# Nanobody Recognition of Phosphocarrier Protein HPr: A Case Study

The target is the phosphocarrier protein HPr from Borreliaceae.

Target sequence: MVKKEATIKAINGLHVRPASTFVKRAKEYISDVSIEADGKSVSGKSLFRLQTLELSVGKKLLVCADGADEERAANELAELIESFKE

Starting nanobody sequence: QVQLVESGGGLVQAGGSLRLSCAASGSISGFHNMGWYRQAPGKQRDFLAVIDYSGKAQYADSVKGRFTISRDNAKNTAYLQMNSLKVEDTAVYYCAANPDPDSGDLYWGQGTQVTVSS

This is the structural model for those sequences.
């Protein structure tokens, strides 16, 4: 299992549009993907569950990947989260 | 082809209640998750609530205690009971659903306007 920290840069947080983009990308990896924030952990491949975290700008989270491509998944998905601007 | 159709919106005084309905129709007969979002002018579409096929519900903090999501699986319909409405609840309310809990895409309704007057 690999965990990578990311910070929400999008001024509107991880709202439904960027969250959808994240989930679609996460499903391309073999690894299981989860997001940890504020003591909660949800699947990073489930759009509605991601929305329950209510991740606002500046919030720190961990991208957790466990599987054959875990290091690439964690690194690339953390970068994707930080790439969202709005 | 899938359609989600919201109903029950309208004008209501502050402190009042409304019940929204979202009926699903078309080529998909069941949705694993059904949920509600809202969008005020100039704002992002905000998550409100989700309910899975088993009836387990989760809510945004801003509406906990005032809004209740429910569903009738036989009718492929979700409901949002909105109590103690405030002017700040004025928005277009959208039903959303996915048949697969692991989908990154949602099916969306057309939206129904809720206007709360003081």
């Amino acid at each position: 299992m690999v965990k990578k920290e990311a910070t929400i840069k999008a001024i509107n947080g991880l709202h439904v549009r960027p969250a959808s983009t994240f989930v679609k990308r996460a499903k391309e990896y073999i690894s299981d993907v989860s997001i940890e924030a504020d003591g909660k952990s949800v699947s990073g491949k489930s759009l509605f569950r991601l929305q329950t975290l209510e991740l606002s700008v500046g919030k720190k989270l961990l991208v957790c990947a466990d599987g054959a491509d875990e290091e690439r998944a964690a690194n690339e998905l953390a970068e994707l989260i930080e790439s969202f601007k709005e | 082809q899938v359609q989600l159709v919201e109903s029950g919106g309208g004008l209501v005084q502050a402190g009042g209640s409304l019940r929204l309905s979202c009926a699903a129709s078309g080529s998909i007969s069941g949705f694993h998750n059904m949920g509600w979002y809202r969008q005020a002018p100039g704002k992002q579409r905000d998550f409100l609530a989700v309910i899975d096929y088993s009836g387990k519900a989760q809510y945004a903090d801003s509406v906990k205690g005032r809004f209740t999501i429910s569903r009738d699986n036989a009718k492929n319909t979700a409901y949002l009971q909105m109590n103690s409405l405030k002017v700040e609840d004025t928005a277009v309310y959208y039903c959303a659903a996915n048949p697969d809990p692991d989908s990154g895409d949602l099916y969306w309704g057309q939206g129904t306007q809720v206007t709360v007057s003081s």

Every structure and every binding outcome described here is computed by a model; none has been measured. Residues are numbered sequentially along each chain as shown, not by an antibody numbering scheme.

## Q58T, D100E and G104A

This design makes one replacement in CDR2 and two in CDR3. In the starting nanobody, Q58 hydrogen-bonds to the target's R49 and rests against its T52. D100 has no steady contact with the target, and G104 offers a backbone hydrogen bond to the target's S20.

As for Q58T, D100E and G104A together, the binder is predicted to end up binding better, and all three are carried forward into the parent sequence. T58 keeps both of Q58's contacts, and E100 still touches nothing. A104 keeps the backbone bond and now also meets the target's V23 and K24. The added methyl group probably helps by filling space there, though this design does not separate the three replacements.

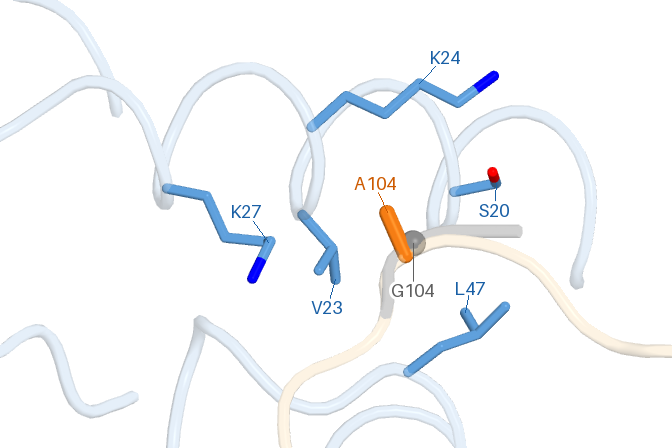
G104A in close-up, with the old side chain in gray, the new one in orange and the target's S20, V23, K24, K27 and L47 in blue. Throughout, dashed lines are the polar contacts of just the one model drawn; a bond that most other predictions lack is treated as absent in the text.

## N98L and S103R

Both replacements are in CDR3. N98 lies against the target's F48, while S103 forms a backbone-to-backbone hydrogen bond with the target's L47.

N98L with S103R — predicted call: much worse. The parent sequence stands. The model cannot place this binder reliably, so there are no new contacts to interpret. Both side chains grow considerably, and the added bulk may be hard to accommodate, but the pair cannot be untangled.

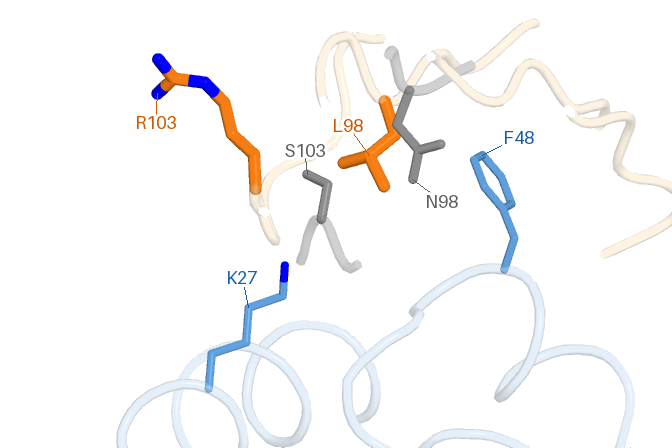
S103R and N98L in close-up, with the target's K27 and F48.

## T58Q, N98D and E100D

Here positions 58 and 100 return to their starting residues, while N98 becomes acidic. T58 hydrogen-bonds to the target's R49 and touches T52, N98 lies against F48, and E100 makes no steady contact.

Once T58Q, N98D and E100D are made, the binder is expected to grip the target about as tightly as the parent sequence does, and nothing is carried forward. Q58 and D98 repeat the contacts of the residues they replace, D100 remains idle, and the binder's N33 gains a hydrogen bond to R49. The near-identical contacts fit the level result. They also hint that T58 and E100 contributed little to the earlier gain, although N98D could be masking an effect.

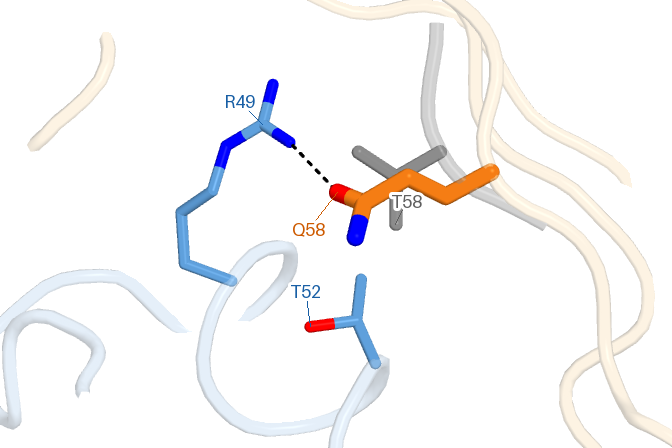
T58Q in close-up, with the target's R49 and T52.

## N33Y, D52S and A96G

These replacements fall in CDR1, CDR2 and CDR3 respectively. N33 sits against the target's F48, D52 makes only slight contact with R49, and A96 just grazes F48.

Effect of N33Y, D52S and A96G on target engagement: predicted to be comparable to the parent sequence, which is kept. Y33 reaches both F48 and R49, S52 loses its predecessor's faint contact, and G96 grazes F48 as before. Elsewhere, the binder's D102 no longer touches the target's K45. The larger aromatic surface at position 33 may be offset by these small losses.

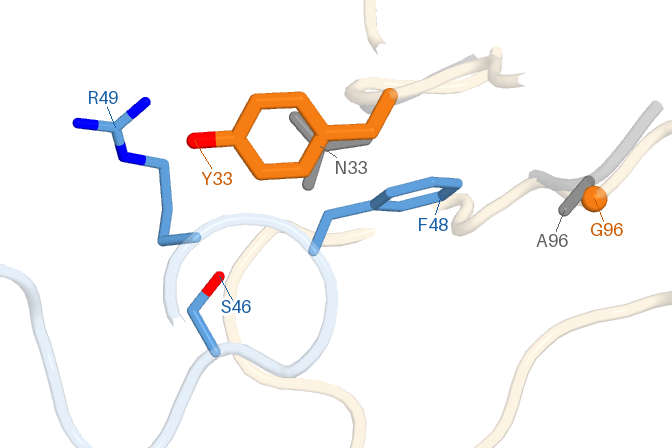
N33Y and A96G in close-up, with the target's S46, F48 and R49.

## P101T and L106F

Both positions belong to CDR3. P101 makes a backbone hydrogen bond to the target's S46, and L106 nestles against L47 and F48.

The binder with P101T and L106F is predicted to bind the target far less avidly than the parent sequence, so neither replacement is kept. On paper little changes: T101 retains the backbone bond, and F106 still meets L47 and F48. The one recorded loss is contact between the binder's Y37 and the target's F48. Phenylalanine's larger, flat ring may fit this spot poorly, but the contacts do not account for so large a drop.

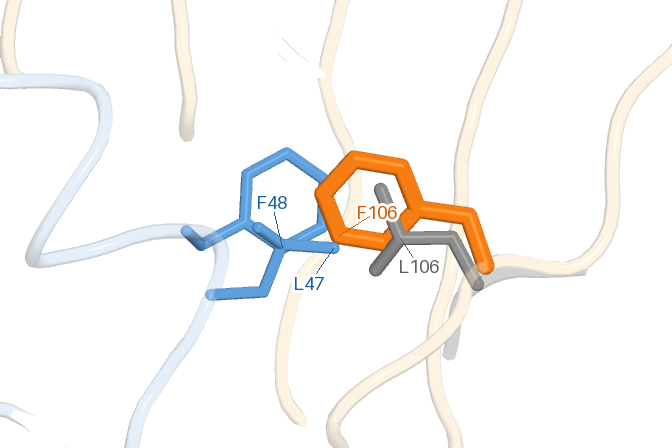
L106F in close-up, with the target's L47 and F48.

## G35L and D102S

G35, in CDR1, only brushes the target's F48. D102, in CDR3, makes a backbone hydrogen bond to K27 and also touches K45.

According to the prediction, G35L and D102S make the binder much worse at holding the target, and the parent sequence is unchanged. No dependable arrangement of the complex emerges, so the new contacts are unknown. One candidate cause is the bulk that leucine brings where glycine had no side chain; another is the loss of an acidic group near two lysines. This design cannot choose between them.

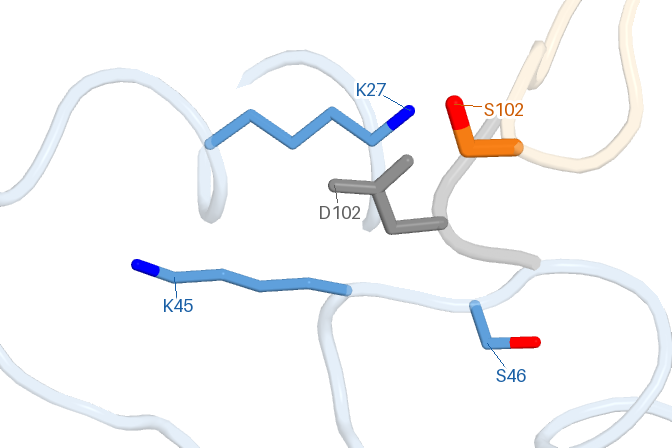
D102S in close-up, with the target's K27, K45 and S46.

## G35F and L106Y

Position 35 is changed again, this time to an aromatic residue, alongside a second aromatic replacement at 106. As before, G35 brushes the target's F48, and L106 rests on L47 and F48.

As for G35F and L106Y, the binder is predicted to end up binding much worse, and neither is retained. Again the model offers no reliable placement. Two large rings replace a glycine and a leucine, so crowding is a plausible explanation, with the blame left undivided.

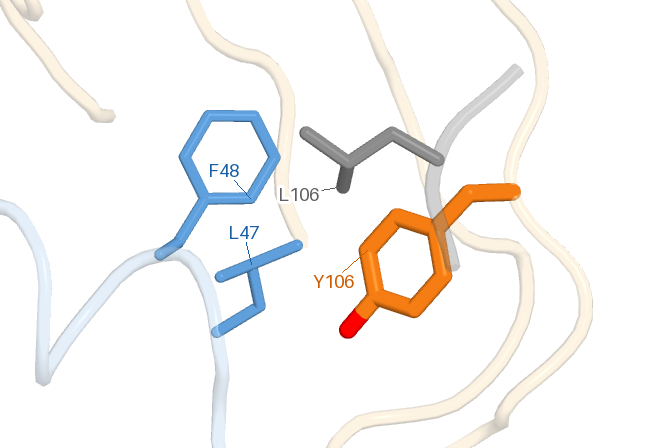
L106Y laid onto the earlier design's pose, with the target's L47 and F48.

## V50W, T58Y and P101L

Two CDR2 residues and one from CDR3 change here. V50 lies against the target's F48, T58 hydrogen-bonds to R49 and touches T52, and P101 holds S46 through a backbone hydrogen bond.

V50W, T58Y and P101L — predicted call: much worse. The parent sequence remains in place. W50 and Y58 reproduce the listed contacts of the residues they replace, but L101 has no steady contact. The binder also loses Q44's hydrogen bond to H15, D102's contact with K45 and S103's backbone bond with L47. The bulky new side chains may have shifted the binder, costing it these polar contacts.

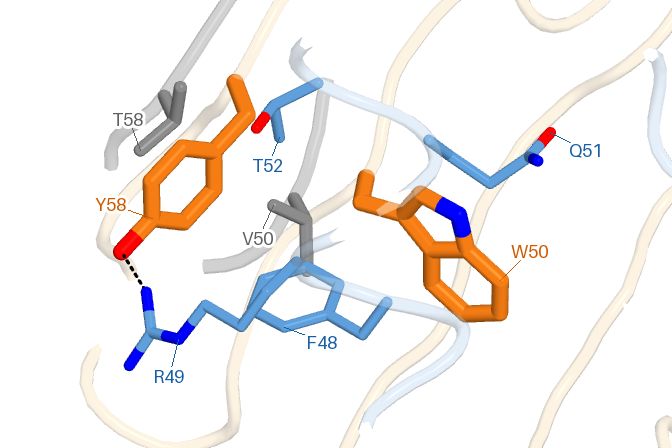
V50W and T58Y in close-up, with the target's F48, R49, Q51 and T52.

## H32Y and N33E

Both replacements are neighbors in CDR1. H32 has no steady contact with the target, whereas N33 sits against F48.

Once H32Y and N33E are made, the binder is predicted to grip the target more tightly than the parent sequence does, and both are carried forward. Y32 still touches nothing. E33 keeps the contact with F48 and adds a salt bridge with the target's R49. Opposite charges make E33 the likelier contributor, though H32Y is not tested alone.

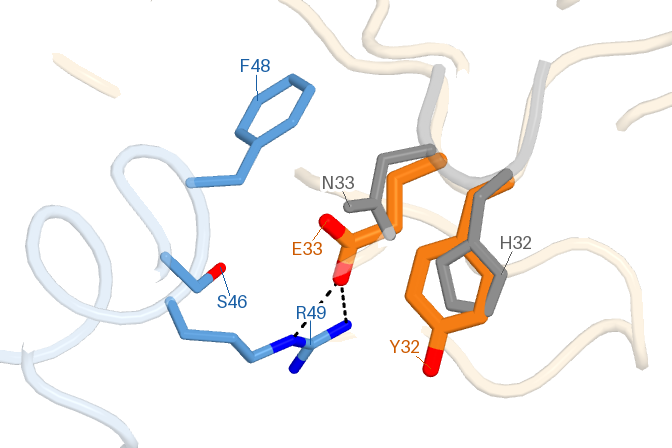
N33E and H32Y in close-up, with the target's S46, F48 and R49.

## V50I, D52E and S103P

V50 and D52 are in CDR2, S103 in CDR3. V50 lies against the target's F48, D52 is only loosely near R49, and S103 pairs backbone to backbone with K45 and L47.

Effect of V50I, D52E and S103P on target engagement: predicted to be strongly reduced relative to the parent sequence, which stands. I50 still meets F48, and E52 gains a salt bridge with R49. P103, however, loses the backbone pairing and retains only faint contact with V23 and L47. P101's backbone bond to S46 disappears, as does F47's contact with F48, while A96 moves onto F48. Proline's restricted backbone is a likely source of the trouble, and the new salt bridge does not make up for it.

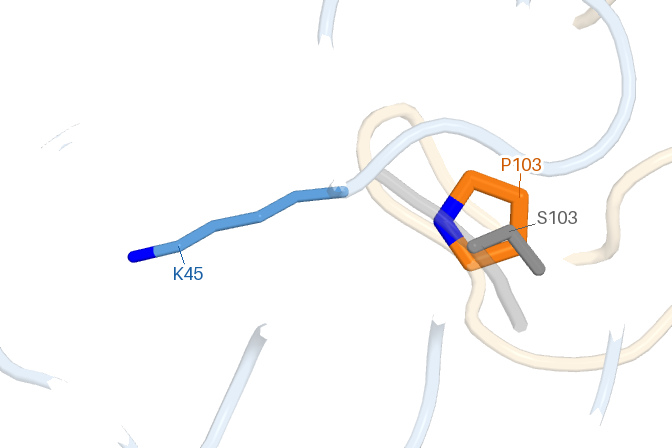
S103P in close-up, with the target's K45.

## I28T, F31P and N98A

I28 and F31, both in CDR1, make no steady contact with the target. N98, in CDR3, now has only a light touch on F48.

The binder with I28T, F31P and N98A is predicted to bind the target more avidly than the parent sequence, and all three are carried forward. T28 and P31 remain clear of the target. A98 settles against F48, and the binder's Y37 gains a hydrogen bond to Q51. A small nonpolar side chain plausibly suits the aromatic ring of F48 better than a polar one, but the two CDR1 replacements may also contribute.

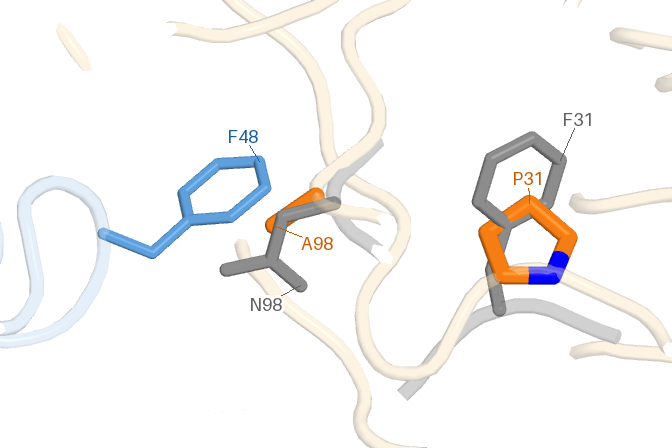
N98A and F31P in close-up, with the target's F48.

## Y59S, A96M and S103D

Y59, in CDR2, lightly touches the target's E54. In CDR3, A96 grazes F48, and S103 holds L47 through the backbone pairing.

According to the prediction, Y59S, A96M and S103D make the binder much worse at holding the target, so the parent sequence is retained. The pose is too uncertain to supply contacts. Methionine's length at position 96 is one possible problem, but nothing here isolates it.

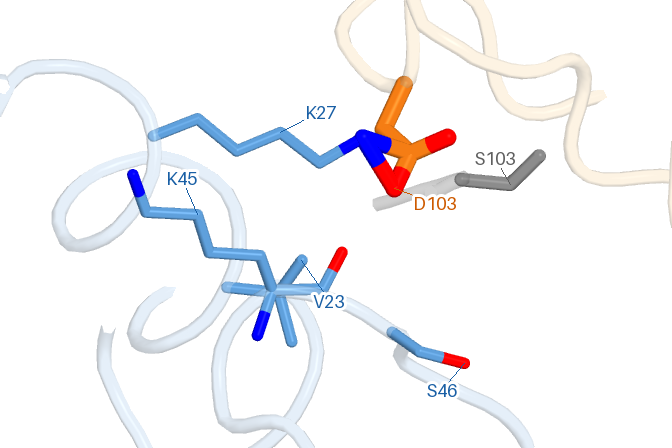
S103D in close-up, with the target's V23, K27, K45 and S46.

## E33R and A96S

E33, in CDR1, touches the target's F48 and forms a salt bridge with R49. A96, in CDR3, grazes F48.

As for E33R and A96S, the binder is predicted to end up binding worse, and neither is adopted. R33 still reaches F48 and R49, but now sets one positive charge beside another. S96 behaves much as A96 did, and the binder's F47 loses contact with F48. Charge repulsion at R49 is the simplest likely reason.

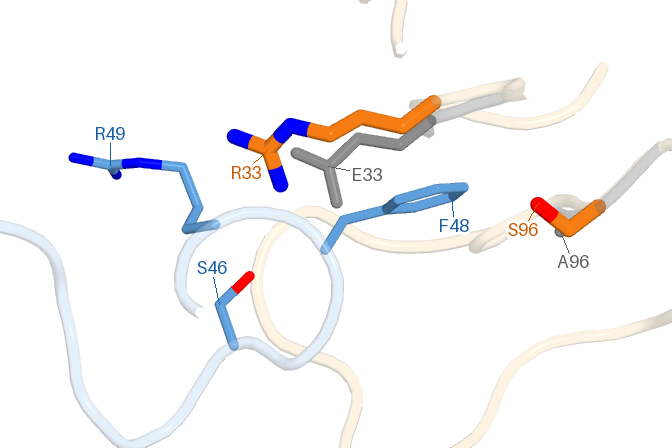
E33R and A96S in close-up, with the target's S46, F48 and R49.

## M34I, V50I and D105Y

One residue changes in each CDR. M34 barely meets the target's F48, V50 lies firmly against it, and D105 hydrogen-bonds to S20 while forming a salt bridge with K24.

M34I, V50I and D105Y — predicted call: much worse. None is kept. I34 and I50 preserve the earlier contacts, but Y105 merely rests against K24. The binder gains a D52 salt bridge with R49, a D102 hydrogen bond to S43 and contact between A96 and F48. It loses Y37's bond to Q51 and F47's contact with F48. Removing the acidic partner of K24 is probably costly, though the isoleucines are not cleared.

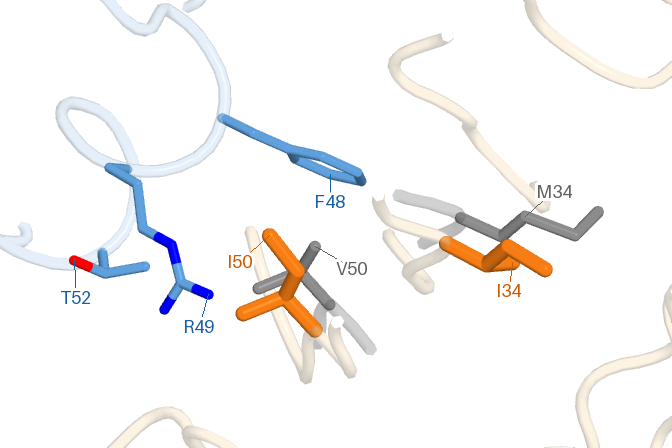
V50I and M34I in close-up, with the target's F48, R49 and T52.

## P101Y and S103R

Both are CDR3 replacements. P101 makes its backbone hydrogen bond to the target's S46, and S103 pairs with L47.

Once P101Y and S103R are made, the binder is predicted to grip the target more loosely than the parent sequence does, and the parent sequence is kept. Y101 has no steady contact. R103 preserves the L47 pairing and touches S46. D102 trades its backbone bond to K27 for a salt bridge with the same lysine, and A96 gains F48, while Y37 loses its bond to Q51 and F47 its contact with F48. The bulk of the two new side chains may disturb the loop.

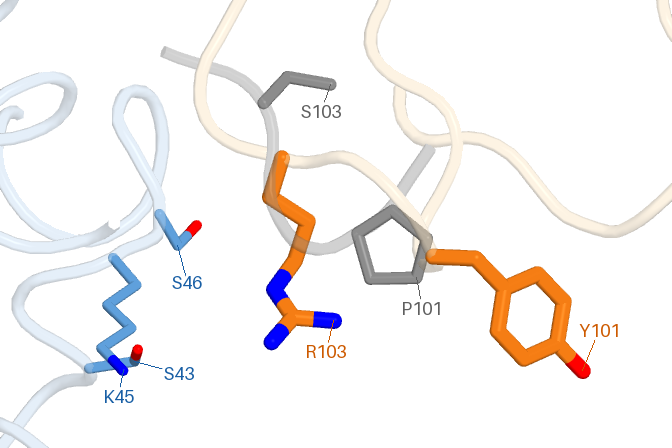
S103R and P101Y in close-up, with the target's S43, K45 and S46.

## K56S and A57P

These CDR2 neighbors make no steady contact with the target.

Effect of K56S and A57P on target engagement: predicted to be comparable to the parent sequence, which remains unchanged. S56 and P57 are equally remote from the target, which probably explains the level result.

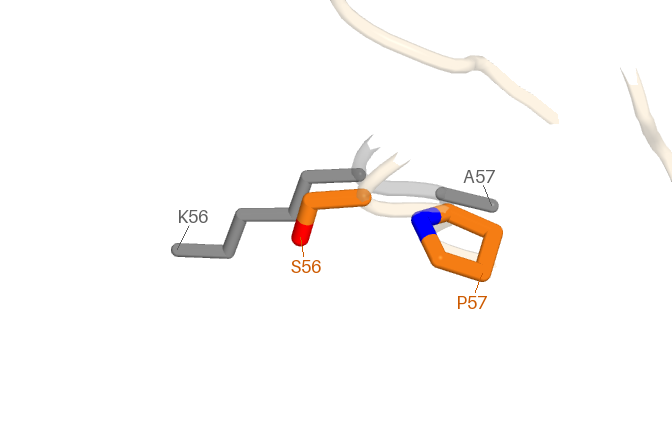
K56S and A57P in close-up, with no target residue near enough to be drawn.

## G30S, K56S and A57P

The same CDR2 pair returns with G30S in CDR1. None of the three original residues has a steady contact.

The binder with G30S, K56S and A57P is predicted to bind the target as avidly as the parent sequence, and nothing is carried forward. S30 also stays away from the target, in keeping with a neutral outcome.

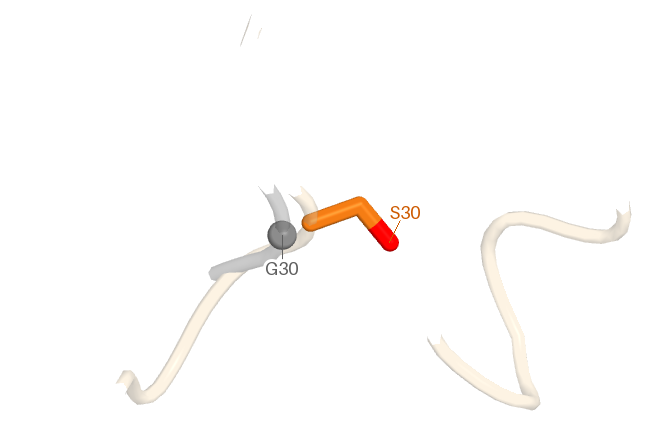
G30S in close-up, with no target residue near enough to be drawn.

## S54G, K56S and A57P

Now S54G joins the pair, keeping every replacement within CDR2 and away from steady target contact.

According to the prediction, S54G, K56S and A57P make the binder no better or worse at holding the target, so the parent sequence stays. G54 makes no contact either, and distance from the target again seems a sufficient explanation.

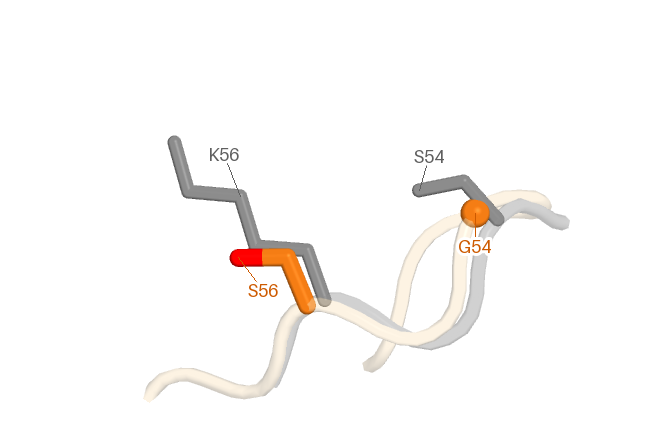
S54G and K56S in close-up, with no target residue near enough to be drawn.

## V50T, D52S and S103F

V50, in CDR2, rests on the target's F48. Its neighbor D52 has no steady contact, and S103, in CDR3, keeps its backbone pairing with L47.

As for V50T, D52S and S103F, the binder is predicted to end up binding worse, and none is carried forward. T50 still meets F48, and S52 remains idle. F103 loses the pairing and only skims K27, K45 and L47. A96 gains contact with F48 as F47 gives it up. The large ring at 103 may interfere with the backbone bond, though V50T could share responsibility.

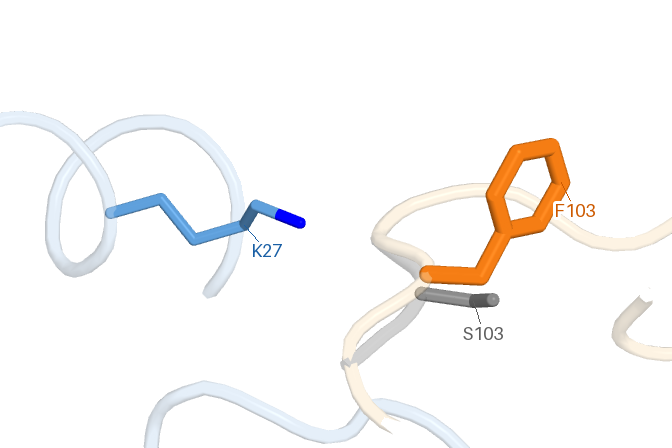
S103F in close-up, with the target's K27.

## The final sequence

The best design is the parent sequence left by I28T, F31P and N98A. It carries eight replacements relative to the start: I28T, F31P, H32Y, N33E, Q58T, N98A, D100E and G104A. It is predicted to bind far better than the starting nanobody.

Final nanobody sequence: QVQLVESGGGLVQAGGSLRLSCAASGSTSGPYEMGWYRQAPGKQRDFLAVIDYSGKATYADSVKGRFTISRDNAKNTAYLQMNSLKVEDTAVYYCAAAPEPDSADLYWGQGTQVTVSS

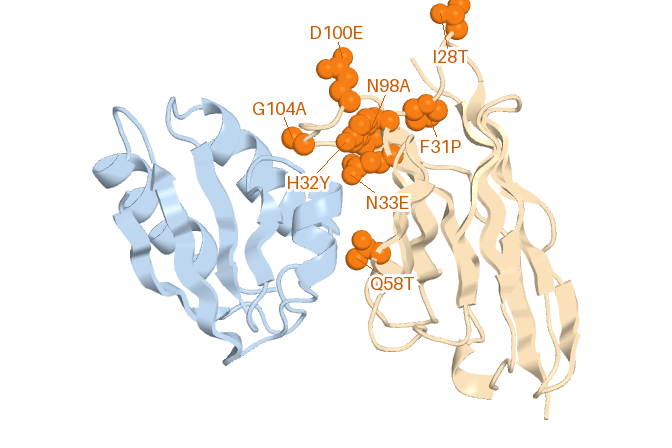
The whole final complex, with the target in pale blue, the binder in pale orange and the side chains that differ from the start shown as orange spheres.

## What HPr wants from a binder

The predictions favor a binder that surrounds the target's F48 with well-fitted, mostly nonpolar side chains. L106 and V50 serve this role, as does a small alanine at 98. Phenylalanine and tyrosine at 106, and isoleucine, threonine and tryptophan at 50, appear only in weaker designs, always with other replacements, so caution is wiser than a firm ban. Large side chains at 35 carry the same warning.

Charge matters around this center. At position 33, acidic glutamate facing the target's R49 accompanies a gain, tyrosine is neutral and arginine accompanies a loss. D105 offers a matching partner for K24, and its replacement by tyrosine coincides with a steep predicted decline.

The CDR3 loop also holds the target through its backbone: P101 to S46, D102 to K27, S103 to L47 and A104 to S20. The predictions favor a small residue at 103; arginine, proline, aspartate and phenylalanine there all belong to weaker designs. At 101, leucine and tyrosine lose the bond to S46, whereas threonine keeps it yet still appears in a much weaker design. Alanine at 104 is a promising way to add contact without much bulk.

Positions 30, 54, 56 and 57 lie away from the target, and the changes tried there are predicted to be neutral. They offer freedom for other design goals, but little leverage on binding.